The target was large ribosomal subunit protein uL11.

Target sequence: MAKKVAGQLKLQVKAGSANPSPPIGPALGQRGINIMEFCKAFNAATQEMEKGMPIPVVITYYQDKSFTFAMKQPPMTYWLKKEAKITSGSKTPGKGAKVGSITKAQVKTIAEAKMKDLNAADIEGAMAMVEGSARAMGLEVVG

Starting minibinder: GGSREERRHLREALAFARAEEERQRRRVLRALRSGRVSREEIIRLKIALMDARSKREFYARELREAQ

Predicted complex (target, then binder):
């Protein structure tokens, strides 16, 4: 008897910190998925990760109320924030003000880590994507 | 294109994330206008704002892709 997919649900959940609060609880509960079962499984699967790391999750749920989930790499902004030298401009609210800087070497490190999730043909393309994201969040690319 | 149910979820998640980002933005502005908040605390507040913005951008992107 093959399981039939009832749908998919996309969430961003912090590693080690899944709990029934919105949006997790309402999203799962409305679809009949056991909220605590998911939270326990996700927290166990992320126990070795840095706590609080934002993980994109695709939950596939089935007509029998069972589920599986797949975790993707953290969003680009997490890696950029972690690697970047954050500077505080005391003047605010500067929409165009830089919040920090990042080097090409750090860009390469992030691109290598994100390679599987990026739709890039090679490392140079992946690096270009990372640099674009860095500039969009207010980082200066140096080096 | 996502289903109508998926789009509804994403709209609700996005609304929640927008409110959280706006709250964090106000905290940063209040701290800077006060002039009495330490540099370390301002940095923590700006990091919290970046986190909230990232989550809002995630749901906004997913909603655009589901439409």

The structures and every effect on binding described here came from computational prediction, and none was measured.

## Candidate 1: L32F, I47L, E62K

L32F in helix 1, with I47L and E62K in helix 2, made predicted binding much weaker than for the parent sequence (the best design so far, here the starting one). No reliable complex emerged. L32 had made no consistent contact and I47 only grazed target K81, but E62 had formed a salt bridge with target K10. Facing that lysine with another was plausibly costly, though the edit was not tested alone.

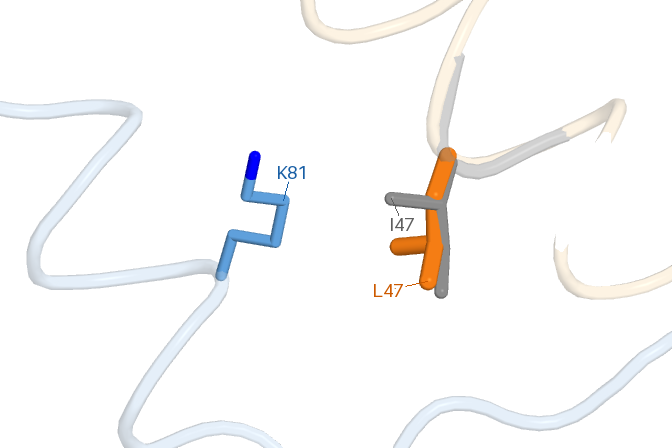
I47L near target K81, overlaid on the parent's pose, with the old side chain gray, the new one orange and target residues blue. Only one of the repeated predictions is pictured each time, with dashes for its possible hydrogen bonds; the discussion ignores those that don't recur across predictions.

## Candidate 2: H9M, K46F, S54E

With H9M in helix 1 and K46F and S54E in helix 2, the design ranked far worse and could not be placed with confidence. H9 had lain against target strand residues L9 and L11 and hydrogen-bonded to the K10 backbone, a bond methionine is poorly suited to make. S54 had hydrogen-bonded to target T77, while K46 had no regular partner. Losing either bond may have mattered.

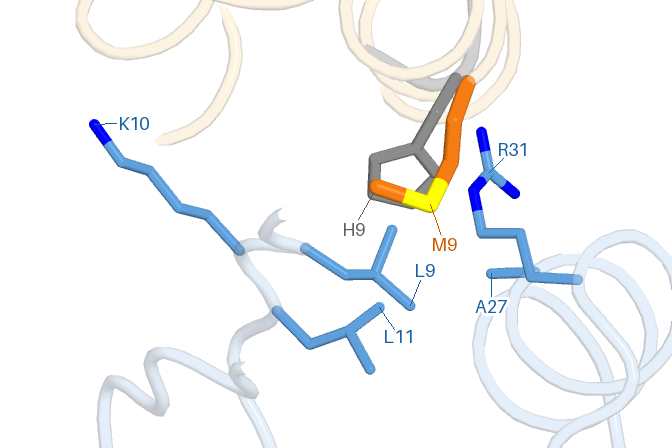
H9M near target L9, K10 and L11, overlaid on the parent's pose.

## Candidate 3: E5D

E5D, early in helix 1, was predicted to strengthen binding. Aspartate kept the salt bridge to target R31, gave up glutamate's packing and backbone hydrogen bond with that residue, and gained a hydrogen bond to target Y61. The shorter side chain apparently held its carboxylate where it could serve both partners. This became the parent sequence.

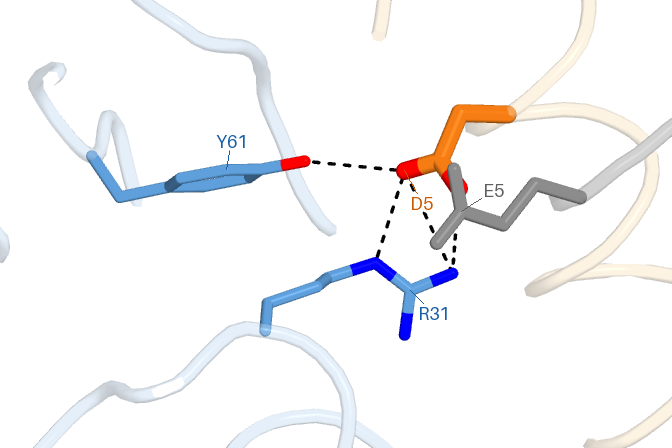
E5D with target R31 and Y61.

## Candidate 4: D51W

Predicted binding was much weaker with D51W in helix 2. D51 had rested against target K81 and formed a salt bridge with it, whereas the variant had no dependable binding position. Tryptophan removed the charge and added a bulky ring, and either could explain the loss.

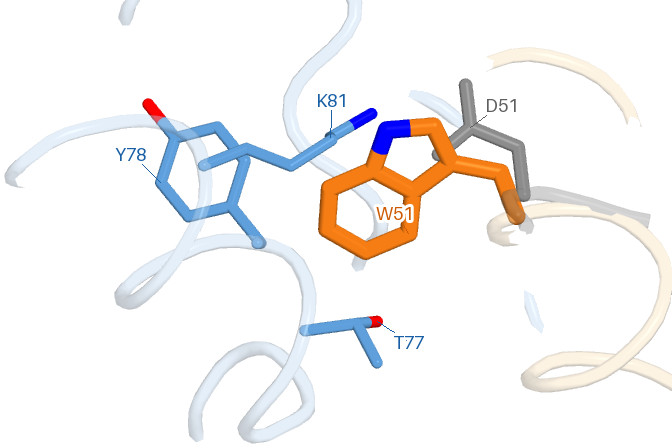
D51W near target T77, Y78 and K81, overlaid on the parent's pose.

## Candidate 5: R53M, F58Y

The helix 2 pair R53M and F58Y ranked better, and both edits were carried forward. R53 had lacked a lasting contact, but methionine settled against target M137 and G138, a largely nonpolar patch that probably suited it. Y58 kept phenylalanine's contacts with target L11, Q12 and P56.

The binder also moved. Its I42 reached target S88, and K46 met target I86 and hydrogen-bonded to the T87 backbone, while I47 lost its packing against I86. The gain could not be assigned to either edit alone.

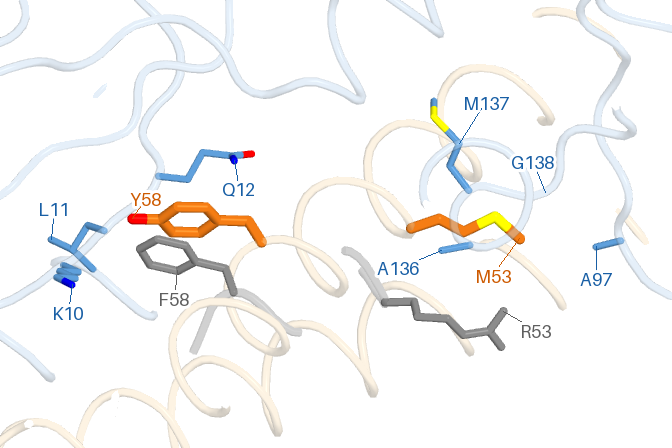
F58Y and R53M with target L11, Q12, M137 and G138.

## Candidate 6: Y58K

Y58K in helix 2 was predicted to weaken binding greatly. The ring had covered target L11, Q12 and P56, and with lysine no credible complex formed. Since phenylalanine and tyrosine both fitted here, the site seemed to favor a broad aromatic surface over a flexible, charged chain.

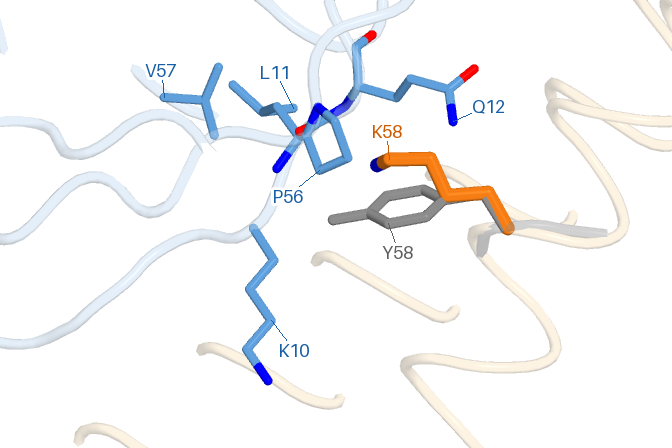
Y58K near target L11, Q12 and P56, overlaid on the parent's pose.

## Candidate 7: K55I

The design carrying K55I in helix 2 was predicted to bind far more weakly. Lysine had only brushed target Q12, and isoleucine brushed Q12 and K14. Elsewhere, binder A13 lost contact with target P23. Isoleucine offered its polar neighbors no bonding partner, but these small changes did not explain the size of the drop.

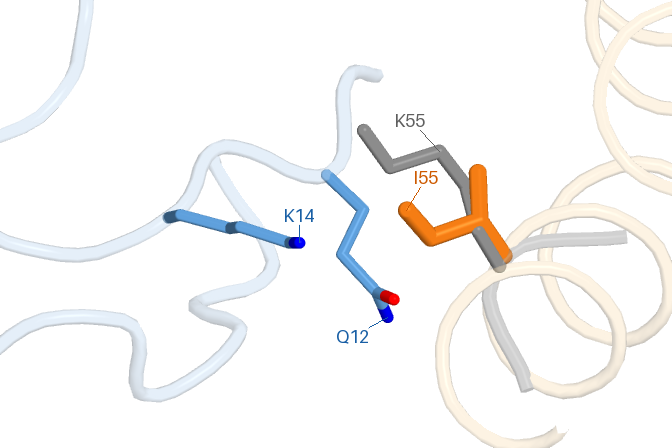
K55I with target Q12 and K14.

## Candidate 8: E6R, R39T, K46L

Combining E6R in helix 1 with R39T and K46L in helix 2 ranked far worse and left the binder's placement uncertain. E6 had formed a salt bridge with target K10, which arginine would be expected to repel. R39 had leaned on target S88. K46 had lain along target loop residues I86, T87 and V99 and hydrogen-bonded to T87, which a leucine side chain cannot do. Any of these losses could have contributed.

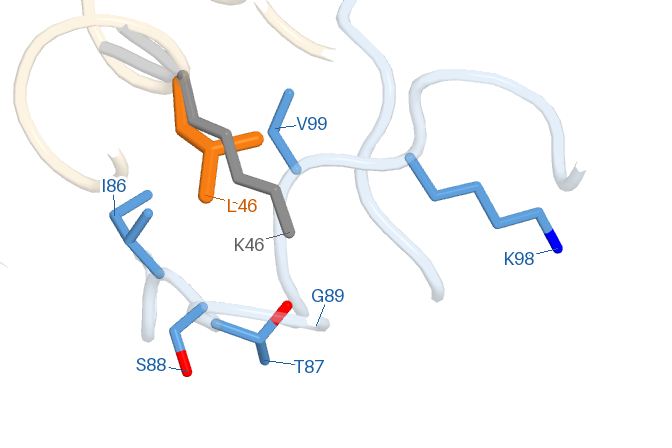
K46L near target I86, T87 and V99, overlaid on the parent's pose.

## Candidate 9: F16D, M50Q, E57W

F16D in helix 1, together with M50Q and E57W in helix 2, gave much weaker predicted binding, with no trustworthy arrangement of the chains. F16 had covered target P22 and P23, M50 had nestled among target K81, I86, V99 and M137, and E57 had touched target A136. Putting polar groups on two largely nonpolar patches was a likely cause, although the added bulk at 57 could also have interfered.

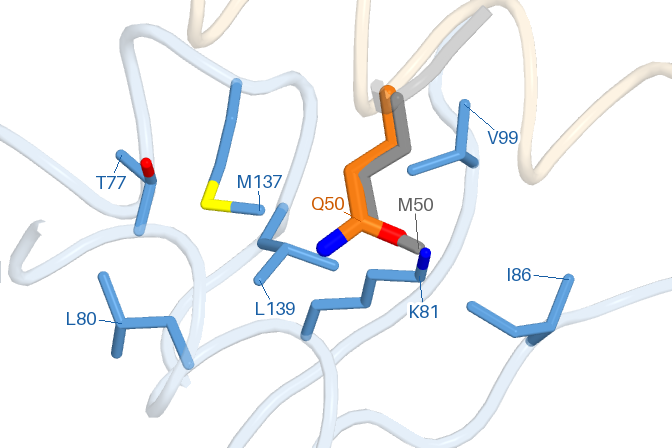
M50Q near target K81, I86, V99 and M137, overlaid on the parent's pose.

## Candidate 10: L49Y, S54I, K55D

With L49Y, S54I and K55D, all in helix 2, the design was predicted to bind more tightly and became the parent sequence. Y49 kept leucine's contact with target V99. Isoleucine at 54 gave up serine's hydrogen bond to target T77 but fitted against P54, T77, K81 and M137 of the target, and its backbone hydrogen-bonded to Q12. Where K55 had hardly engaged, aspartate made a hydrogen bond to target Q12 and a salt bridge with K14.

Binder K46 gained a hydrogen bond to the target's K98 backbone, while binder A13, M50 and D51 lost interactions with target P23, M137 and K14, respectively. Fuller nonpolar packing at 54 and a complementary charge at 55 were both plausible sources of the gain.

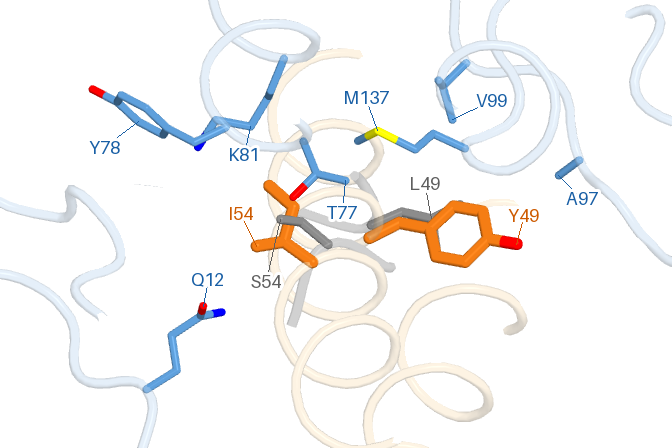
S54I and L49Y with target Q12, T77, K81, V99 and M137.

## Candidate 11: K46F, I54E

K46F and I54E in helix 2 were predicted to weaken binding sharply. K46 had hydrogen-bonded to the target backbone at T87, G89 and K98. Phenylalanine cannot do so, and it lay instead against target V130, S133, A134 and M137. E54 lost isoleucine's packing and only skimmed target Q12.

The binder was displaced, with R25 and V28 meeting target M137 while L32, R39 and I42 left target S88 and S90. The new nonpolar contacts apparently did not compensate for those lost.

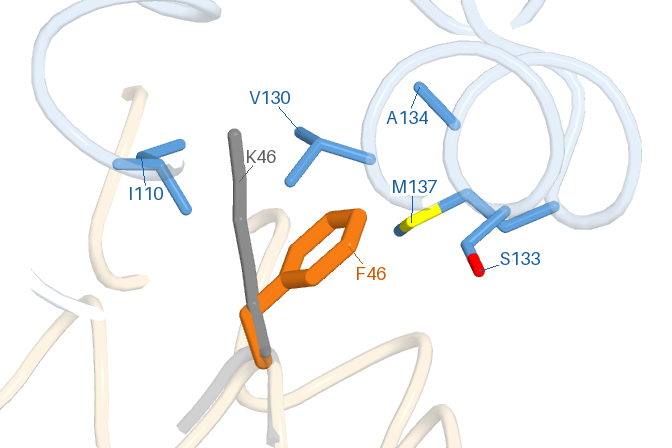
K46F with target V130, S133, A134 and M137, with the old binder overlaid on the new pose.

## Candidate 12: I43A, K46F

Pairing I43A with K46F in helix 2 ranked far worse. I43 had rested on target I86 and S88, whereas alanine sat by T109 and I110. F46 again left the loop for the patch around target V130 and M137, and binder L32, R39 and I42 again lost their partners. A similar displacement in two candidates sharing K46F suggested that the lysine held this end of the binder in place.

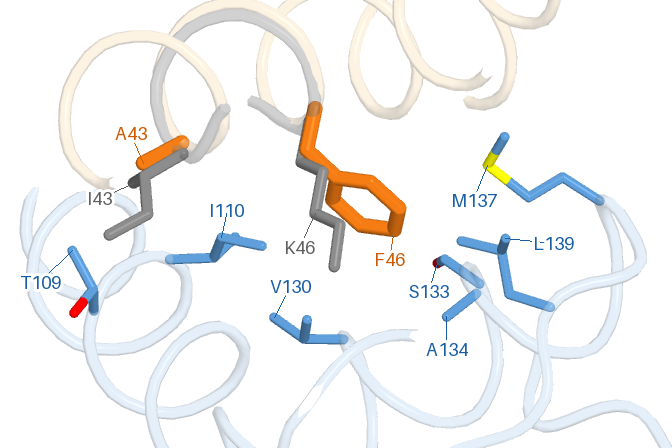
K46F and I43A with target T109, I110, V130 and M137, with the old binder overlaid on the new pose.

## Candidate 13: F16W, I47L

Predicted binding was essentially unchanged by F16W in helix 1 and I47L in helix 2, and the parent sequence was kept. Tryptophan covered target P22 and P23 as phenylalanine had, consistent with prolines accommodating either ring. L47 pressed more closely against target K81 and I86, and binder Y58 reached target K10, without evident benefit. This made I47L an unlikely cause of the drop in candidate 1.

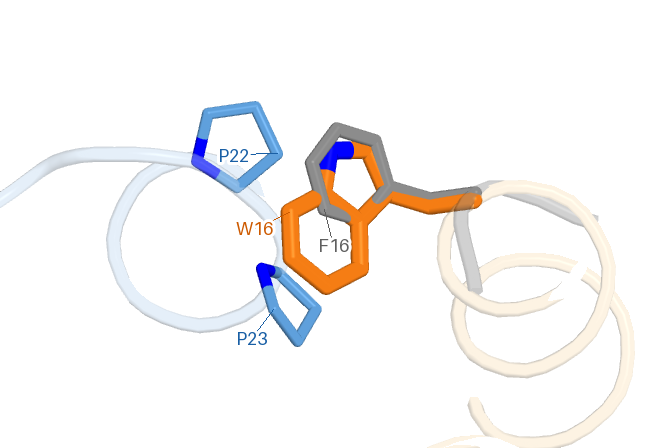
F16W with target P22 and P23.

## Candidate 14: L29I, D51G

L29I in helix 1 and D51G in helix 2 made predicted binding far weaker. I29 lost leucine's contact with target A97. Glycine lost the salt bridge to target K81 and kept only slight contact with K14. The binder moved, bringing I54 against target P75 and Y78 and pulling L32, R39 and I42 off the loop. As with D51W, losing the acid was a likely cause, and glycine may also have loosened the helix.

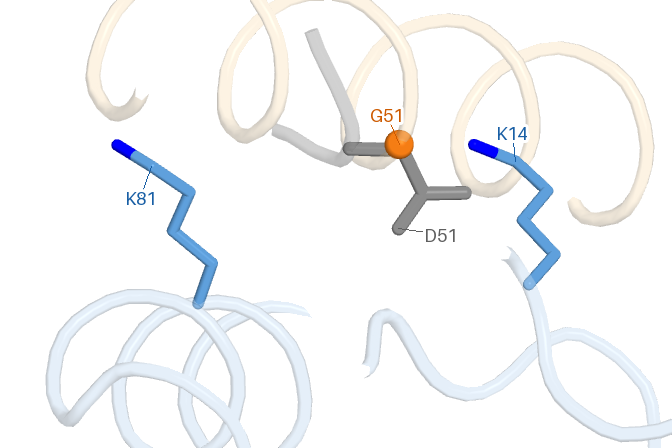
D51G with target K14 and K81.

## Candidate 15: E12M, M50H, I54L

The design with E12M in helix 1 and M50H and I54L in helix 2 was predicted to bind much more weakly. E12 had scarcely reached target Q30, while methionine lay against P23 and A27. H50 hydrogen-bonded to target K81 but lost methionine's contacts with I86, V99 and L139. L54 kept the backbone bond to target Q12 and contact with T77, but exchanged P54, K81 and M137 for Y78.

As the binder repositioned, L32 and R39 left the loop. Poorer packing at 50 and 54 may have outweighed both the new contacts and the separation of binder R8 from the like-charged target R31.

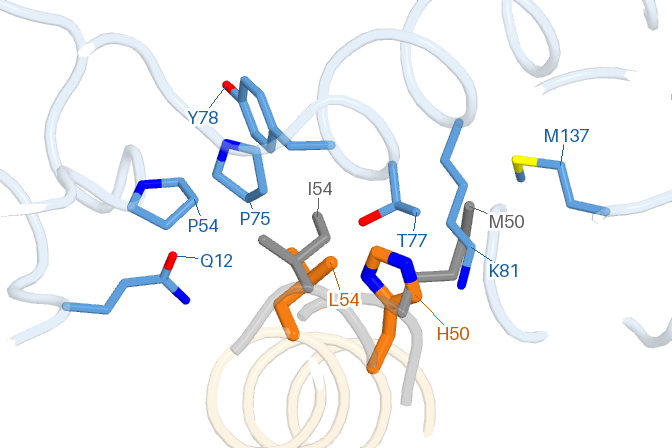
I54L and M50H with target Q12, T77, Y78 and K81.

## Candidate 16: L29I, M50L

L29I in helix 1 with M50L in helix 2 ranked about level with the parent sequence and was not adopted. I29 retained only faint contact with target A97. L50 kept target K81 and V99 and traded I86 and L139 for M137, which binder I54 no longer touched. Binder Y58 gained target K10. Position 50 thus seemed to tolerate another nonpolar chain, and the tolerance of L29I pointed to D51G in candidate 14.

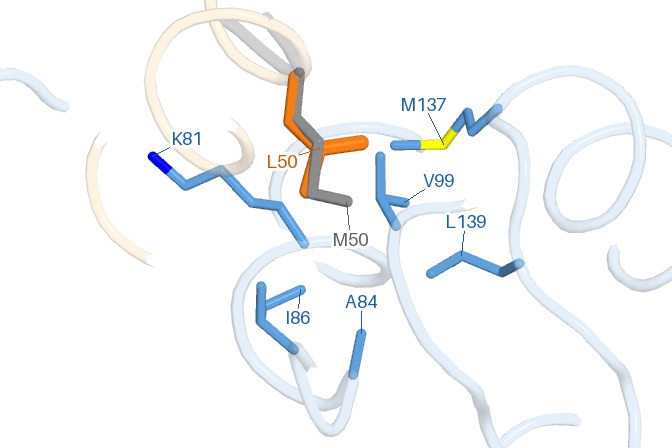
M50L with target K81, I86, V99 and M137.

## Candidate 17: I47V

I47V in helix 2 made no appreciable difference to predicted binding and was not kept. Both side chains only grazed target K81 and I86, suggesting a peripheral position. The salt bridge from binder D55 to target K14 disappeared without a clear penalty, so it may not have been essential.

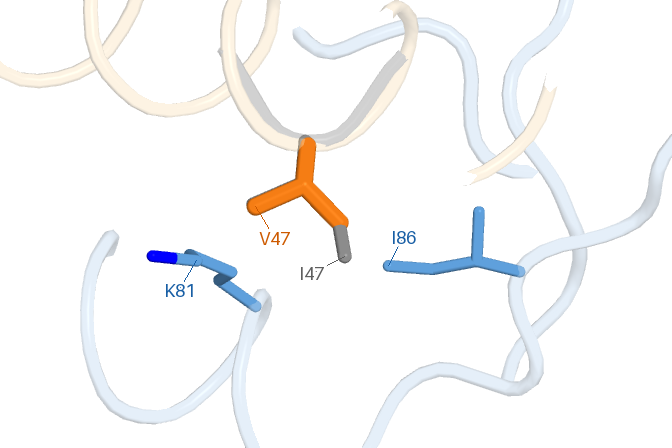
I47V with target K81 and I86.

## What the predictions favored

The best design was candidate 10, which carried E5D, L49Y, R53M, S54I, K55D and F58Y and was predicted to bind far more tightly than the starting design.

Final sequence: GGSRDERRHLREALAFARAEEERQRRRVLRALRSGRVSREEIIRLKIAYMDAMIDREYYARELREAQ

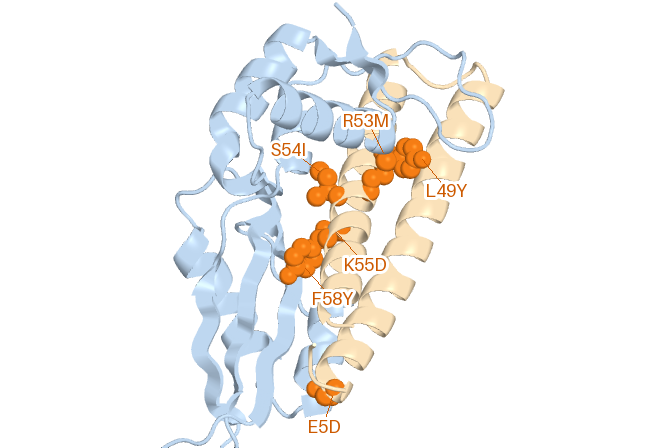
The final complex, with the target pale blue, the binder pale orange and side chains that differ from the start as orange spheres.

The predictions favored acidic binder residues opposite the target's basic ones: D5 by R31, D51 by K81 and, less certainly, D55 by K14 and E6 and E62 by K10. Between these regions, helix 2 did best with nonpolar side chains near target V99 and M137: methionine or leucine at 50, methionine at 53 and isoleucine at 54. Aromatic rings suited position 58, over target L11 and P56, and position 16, over P22 and P23. Hydrogen bonds to the target backbone came from H9 at the strand and K46 at the T87 loop, and K46 appeared especially worth keeping.

Single edits argued against tryptophan at 51, isoleucine at 55 and lysine at 58. Combined edits, with less certainty, argued against nonpolar replacements for K46, glycine at 51, glutamine or histidine at 50, glutamate at 54 and positive charges facing target K10. Conservative changes at 29 and 47 were tolerated but brought no predicted gain.